# Side-chain changes at the interface between a nanobody and a SiaC family protein

The target is a SiaC family regulatory phosphoprotein domain-containing protein from Bacteroidales.

Target sequence: MGFLVEETKITPFVSIEEGKITMKGRSIPEDSFEFYDPVLRACQDYVLNPPPNTEIIIHLDYVNSGSKKFLTNILTVFEGSYLQGNNYSIKWYYDVDDESIHDLGNDLKGIIKIPIQVILCDD

Starting nanobody, numbered sequentially rather than by an antibody scheme: DVQLVESGGGSVQAGGSLRLSCAASGRTFAIAAMAWFRQAPGKEREFVVAINTYSGSTSYADSVKGRFTISVDNAKDTVYLQMNSLKPEDTAVYYCAADYSGLLDLGDYDYWGLGTQVTVSS

Computed backbone of the complex, before any changes:
Amino acid sequence: MGFLVEETKITPFVSIEEGKITMKGRSIPEDSFEFYDPVLRACQDYVLNPPPNTEIIIHLDYVNSGSKKFLTNILTVFEGSYLQGNNYSIKWYYDVDDESIHDLGNDLKGIIKIPIQVILCDD
Amino acid sequence: DVQLVESGGGSVQAGGSLRLSCAASGRTFAIAAMAWFRQAPGKEREFVVAINTYSGSTSYADSVKGRFTISVDNAKDTVYLQMNSLKPEDTAVYYCAADYSGLLDLGDYDYWGLGTQVTVSS
């Protein structure tokens, strides 16, 4: 059984299923701790017995400062598992006019050891 | 909120050892990094060491590498700093700090303890 949080106007869709993790939408919750606490717990549970390969797909159109900290935390949870020998890849999508999300993806690519592809979403 | 309480400070002669503890309480589940900073009188506060409490990854300041060791308890809410081969230059107030990002020396530490005094006499 997977983990699912439906998208709202201020919080992203989050899906955690075996081999595939997806986060999409806007992340500007009023209380980032309240929103991200169950997401973080689900990520920590995931890495206790991960499948050999996991794809992480992130397509956010805004991330406030509190959300940025929790997003980074989540990525370091998976990084810990990656360093123990489990395979992870991150696809970080940004929209054509979103310099902020593009820059965040590149910043994280320089910091997080899991391979991150920063991908323009040209639909 | 998160509260951090340091203990284990004291006085020791050069070459001696001390072990500091930092206990976190409150909303500790999301803490990803805990760190030690220190401040000697008249100097700016400086980074000493950090650990990602979940992954175990560490970062040490060059001045303490090989002499100091950080570790975390099984419950992930207490960190320890084993300080060996202490020098007079290590004399400072040592502060525990916590951050939710998990970025060790690059973290923006929002939560701080009140500090514990370490004095190393020659």

All structures and changes in binding described here are computed predictions, and none has been measured.

## The CDR2 edge beside target Glu79

S57R in the binder is predicted to leave binding to the target much as it is. The original Ser57, in CDR2, only grazes target Leu83. The longer arginine rests against that leucine and forms a salt bridge with target Glu79, but it also brings its positive charge near target Lys113. Attraction and repulsion may roughly cancel, and the starting design remains the current lead.

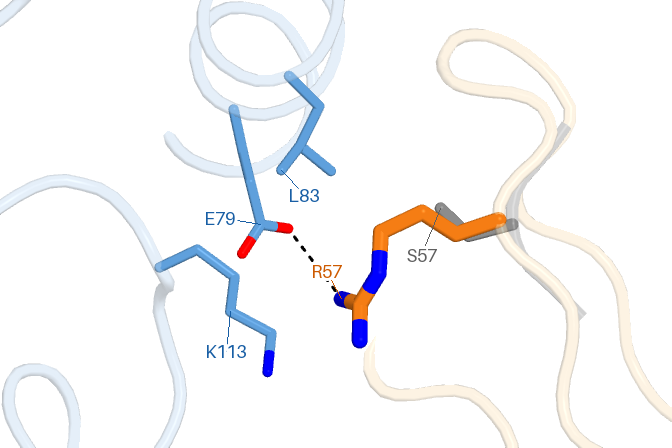
S57R beside target Glu79, Leu83 and Lys113, with the old side chain in gray, the new one in orange and target residues in blue. Throughout, dashed lines are the polar contacts of just the one model drawn; only those that persist from model to model count as bonds in the text.

## CDR1 and CDR3 against the target helices

With S101Q, the predicted association of the binder with the target seems to deteriorate sharply. Ser101 in CDR3 lies against target Thr72, and its backbone is hydrogen-bonded to that of target Asn73. The glutamine variant cannot be placed reliably on the target. Backbones this close probably leave little room for a long side chain, and serine stays.

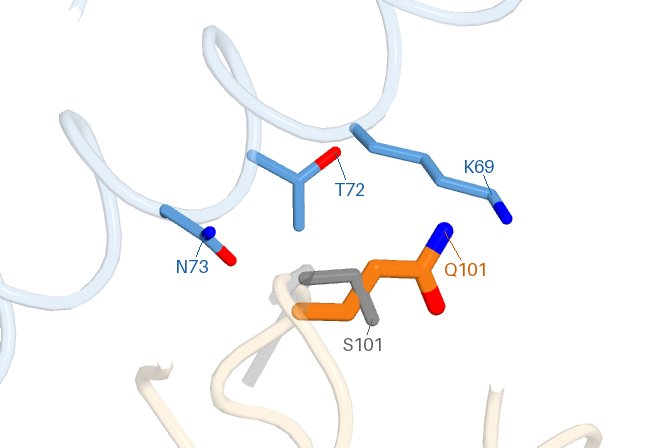
S101Q with target Lys69, Thr72 and Asn73.

Modeling suggests that, upon F29W+D99W, the binder loses much of its affinity for the target. In the current lead, Phe29 of CDR1 contacts target Asp37, Leu40 and Arg41, while Asp99 of CDR3 forms a salt bridge with target Lys69. The variant has no dependable binding geometry and is set aside. It adds bulk at both sites and removes a charge pair, so either change could be responsible.

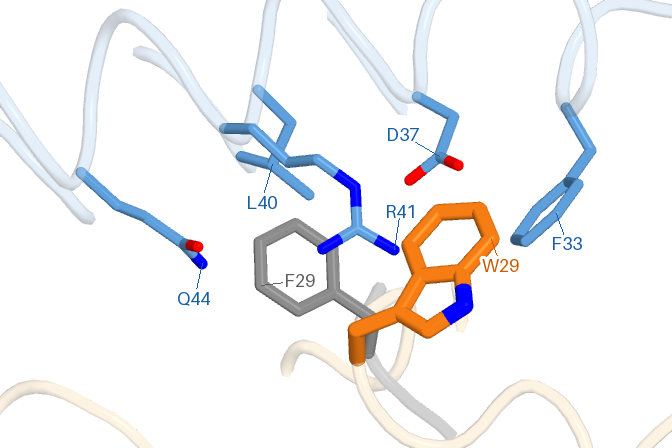
F29W, with the variant laid onto the earlier design's pose, near target Phe33, Asp37, Leu40, Arg41 and Gln44.

F29S+S101G in the binder is predicted to strengthen binding. Ser29 exchanges the packing of the phenyl ring for a hydrogen bond to target Asp37, whose carboxylate is a natural partner for a hydroxyl. Gly101 gives up the serine's packing against target Thr72 and its backbone bond to target Asn73, and only brushes target Lys69. Meanwhile, binder Asp99 gains packing against that lysine. Glycine may let CDR3 settle differently, although its contribution cannot be separated from that of Ser29. Both changes enter the current lead.

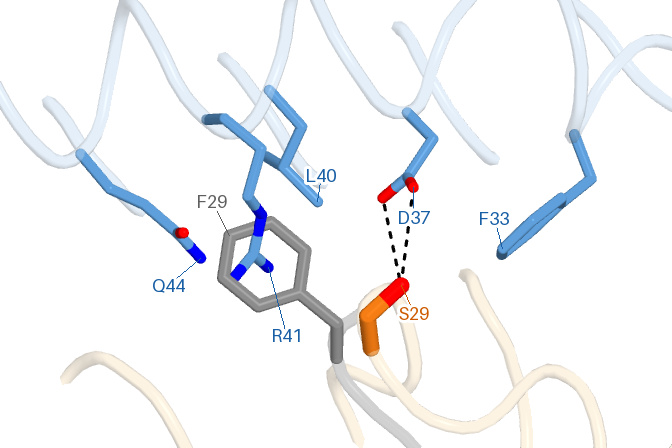
F29S with target Phe33, Asp37, Leu40, Arg41 and Gln44.

With Y100R, the modeled association appears far weaker. Tyr100 in CDR3 lays its ring against target Phe33 and Phe70, and its backbone makes a hydrogen bond to target Asn73. No trustworthy complex emerges with arginine, whose charged tip is presumably a poor match for this aromatic patch. The current lead keeps its tyrosine.

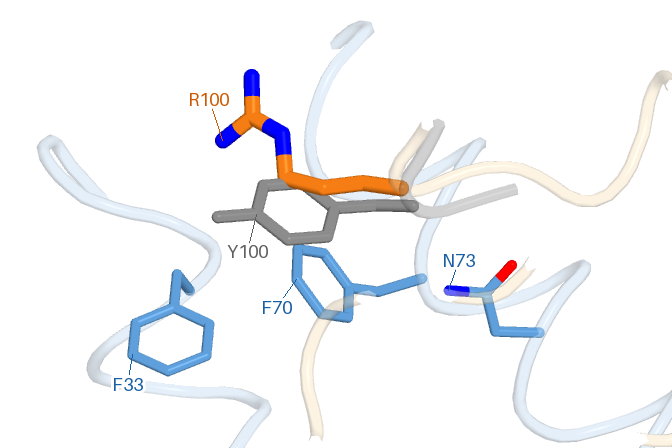
Y100R with target Phe33, Phe70 and Asn73.

## The CDR2 edge and the CDR3 core

Modeling suggests that, upon S57R in the lead that now carries Ser29 and Gly101, the binder gains affinity. Ser57 has no persistent target contact in this background, whereas Arg57 again pairs with target Glu79 and lies against target Leu83. This time it makes no close approach to target Lys113, which may help to explain why a previously neutral change is now useful. The value of a change can thus depend on the rest of the binder. Arg57 is carried forward.

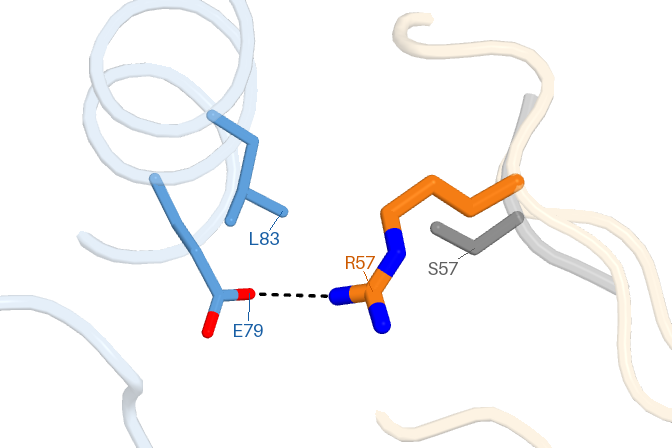
S57R with target Glu79 and Leu83.

R57L+Y100W in the binder is expected to weaken binding greatly. Leucine cannot reproduce the salt bridge from Arg57 to target Glu79, and tryptophan presents a larger ring where Tyr100 meets target Phe33 and Phe70. The variant has no reliable bound arrangement and is dropped. The indole may fit that patch poorly despite being aromatic, but the paired changes leave the cause open.

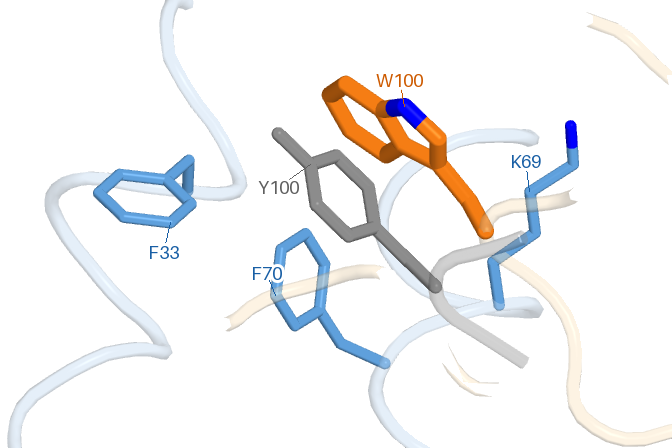
Y100W with target Phe33, Lys69 and Phe70.

With Y100Q, the computed association seems to deteriorate severely. Glutamine could in principle keep the backbone hydrogen bond to target Asn73, but it offers no ring to target Phe33 and Phe70, and the binder's position becomes uncertain. Since neutral glutamine and charged arginine both fare badly, the loss of aromatic packing is a likelier shared cause than charge. Tyr100 is retained.

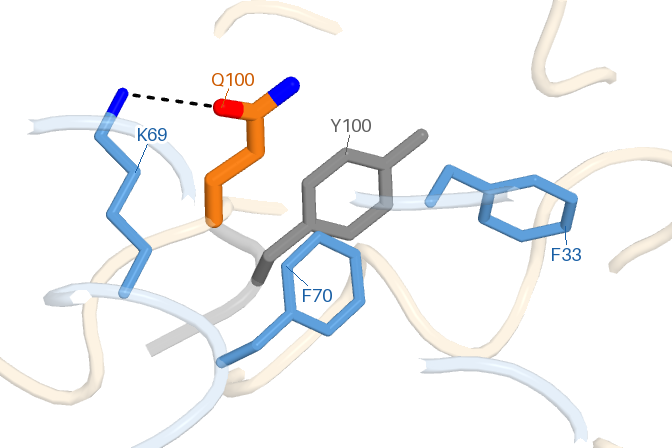
Y100Q with target Phe33, Lys69 and Phe70.

Modeling indicates that G101L costs the binder much of its affinity. Gly101 makes only glancing contact with target Lys69, Thr72 and Asn73, which might look like room for more packing. Yet leucine, like glutamine earlier, yields no credible complex. One is nonpolar and the other polar, so size is the more plausible obstacle. The current lead keeps its glycine.

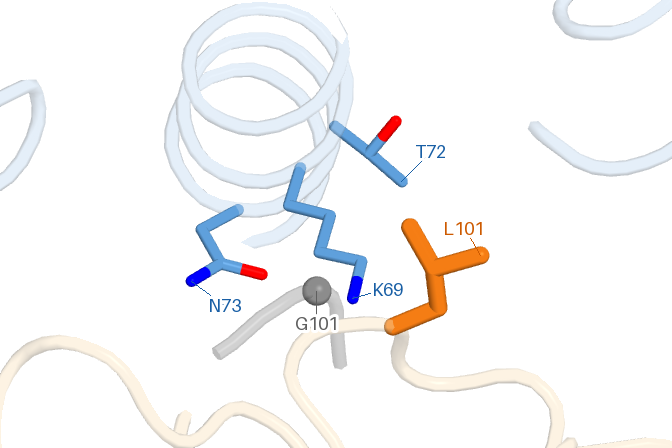
G101L with target Lys69, Thr72 and Asn73.

R57F+D108E in the binder leaves predicted binding about the same. Phe57 loses the salt bridge to target Glu79 but still leans on target Leu83. In CDR3, Glu108 preserves the hydrogen bond that Asp108 makes to target Lys69, as is reasonable for a bond made through the binder's backbone. Nonpolar packing at position 57 may substitute for the charge pair, though compensation by Glu108 cannot be excluded. Neither change is adopted.

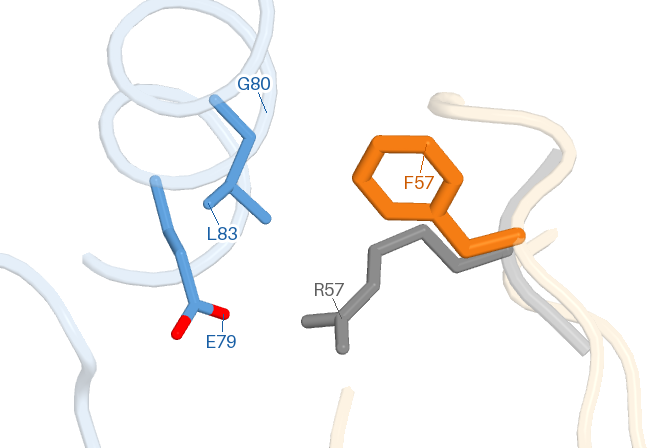
R57F with target Glu79, Gly80 and Leu83.

## Binder position 54 and the charge pairs of CDR1 and CDR3

With Y54R, the predicted association seems to weaken. Tyr54 in CDR2 forms a hydrogen bond to the backbone of target Gln44 and lies against target Gln44, Val47 and Val77. Arginine instead bonds to target Asn73 and contacts target Thr76 and Val77, while binder Arg57 comes near the like charge of target Lys113. The new contacts apparently do not repay the loss of the old ones, perhaps because a large cation is costly on this partly nonpolar surface. The current lead is unchanged.

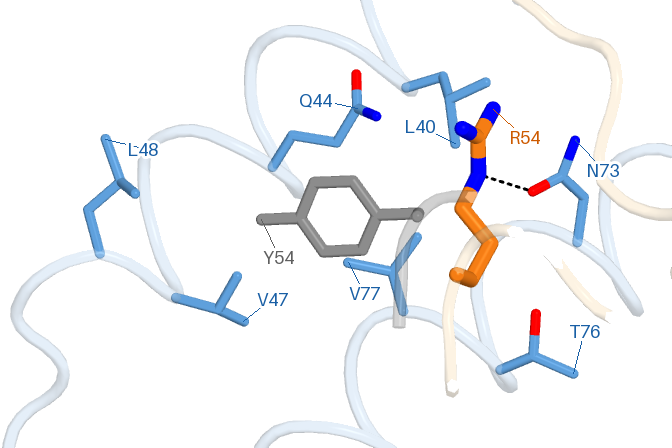
Y54R among target residues including Gln44, Val47, Asn73, Thr76 and Val77.

Modeling suggests that, upon R27Y+Y54E, the binder suffers a large loss of affinity. Arg27 in CDR1 forms a salt bridge with target Asp31 and rests on target Phe33, and tyrosine cannot supply that charge. Glutamate at position 54 puts a carboxylate where a ring meets target Val47 and Val77. Either change could be damaging, and without a dependable structure there are no new contacts to interpret. The variant is discarded.

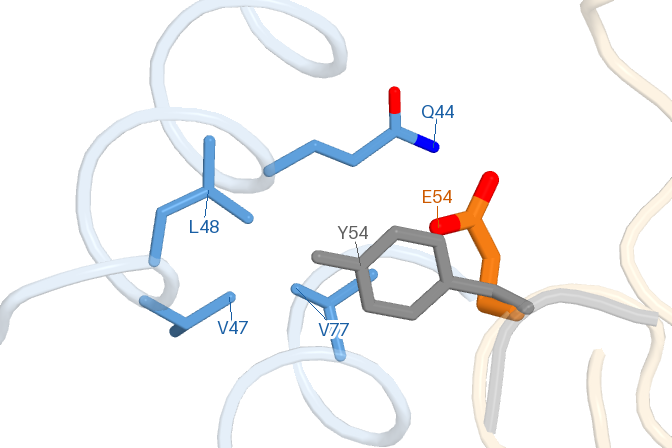
Y54E, with the variant laid onto the earlier design's pose, near target Gln44, Val47, Leu48 and Val77.

D99E in the binder is predicted to weaken binding drastically. Asp99 both lies against target Lys69 and forms a salt bridge with it, whereas Glu99, despite having the same charge, holds no lasting contact with the target. The effect reaches other loops: binder Ala30 loses its packing against target Phe33, and binder Tyr54 loses its bond to the backbone of target Gln44 and its contact with target Val47. An extra methylene group seems enough to disturb how the nanobody sits, and aspartate stays.

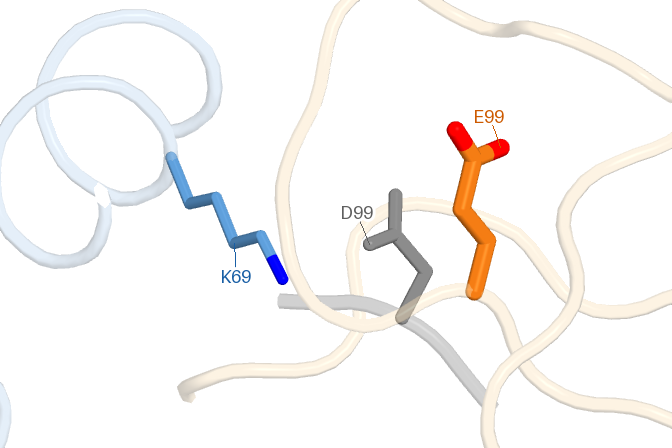
D99E with target Lys69.

With D99G, the modeled association also falls off steeply. Glycine removes the carboxylate that pairs with target Lys69 and may loosen CDR3, and no well-defined complex results. Together with the glutamate variant, this suggests that position 99 needs a negative charge held at the reach of aspartate. The change is not kept.

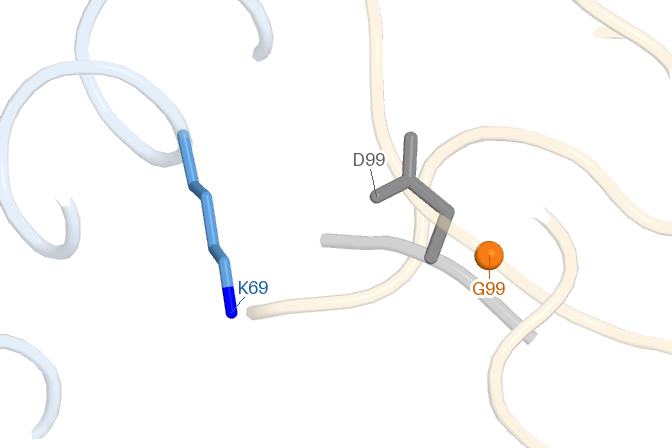
D99G with target Lys69.

## The helix face around target Asn73 and Thr76

Modeling suggests that, upon G101Q+G102T, the binder's affinity drops greatly. In the current lead, Gly101 skims target Lys69, Thr72 and Asn73, and Gly102 lightly touches target Thr76. With side chains added at both positions, the binder has no reliable placement, probably through crowding or a restricted backbone. The result agrees with the other large residues tried at position 101 and says little about position 102 alone. Both glycines remain.

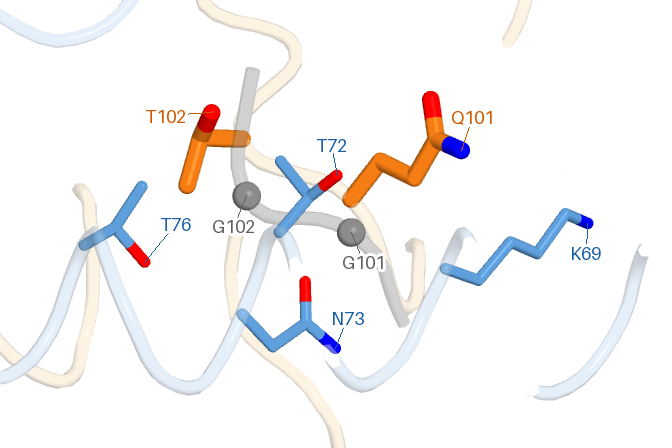
G101Q+G102T with target Lys69, Thr72, Asn73 and Thr76.

Y54N in the binder is predicted to strengthen binding. Asn54 leaves the tyrosine's contacts with target Gln44 and Val47, forms hydrogen bonds to the backbone and side chain of target Asn73 and to target Thr76, and sits against target Thr76 and Val77. Binder Asn52 also recovers the hydrogen bond to target Thr76 seen in the starting design.

Arginine at position 54 reaches the same target residues with the opposite result, so the advantage probably lies in a compact, neutral amide that both donates and accepts hydrogen bonds. Binder Arg57 approaches target Lys113 in both variants, so that proximity does not explain the difference. Asn54 joins the current lead.

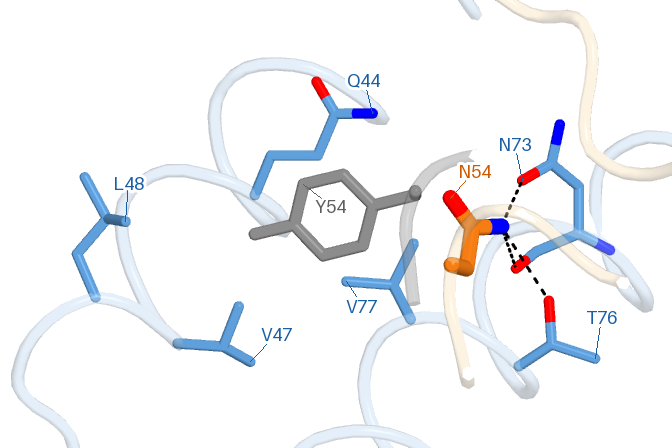
Y54N with target Gln44, Val47, Leu48, Asn73, Thr76 and Val77.

## The interface as a whole

The best design overall carries F29S+Y54N+S57R+S101G and is predicted to bind far better than the starting nanobody, with a confidently modeled interface.

Final sequence: DVQLVESGGGSVQAGGSLRLSCAASGRTSAIAAMAWFRQAPGKEREFVVAINTNSGRTSYADSVKGRFTISVDNAKDTVYLQMNSLKPEDTAVYYCAADYGGLLDLGDYDYWGLGTQVTVSS

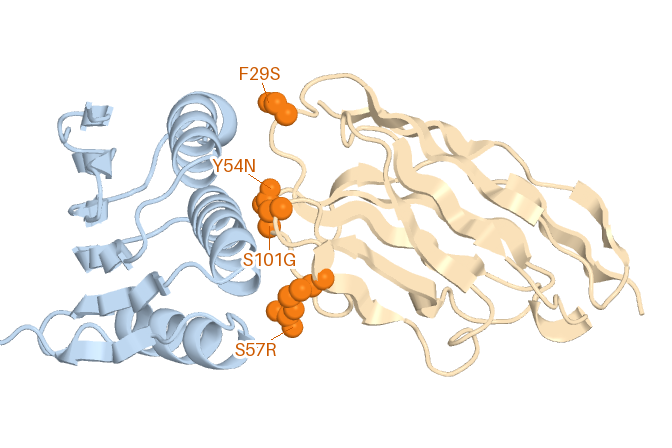
The whole final complex, with the target in pale blue, the binder in pale orange and the side chains that differ from the start as orange spheres.

The predictions favor a closely fitted CDR3, with tyrosine at position 100 against target Phe33 and Phe70, aspartate at 99 paired with target Lys69, and a very small residue at 101. Binder Asp110 and the backbone of Asp108 also engage that lysine, while binder Leu103 covers target Thr72 and Ile111. In CDR1, the favored design keeps Arg27 paired with target Asp31 and Ala30 on the aromatic patch. It also sets Ser29 against target Asp37, a change assessed only together with Gly101.

In CDR2, the predictions favor short amides at positions 52 and 54 facing the helix that carries target Asn73 and Thr76. Position 57 appears more tolerant, suiting a side chain that reaches target Leu83, with arginine adding a salt bridge to target Glu79. The changes to avoid, on this computed evidence, are bulk at binder position 101, loss of the ring at 100, lengthening or removal of the side chain at 99, and arginine, or possibly any charge, at 54.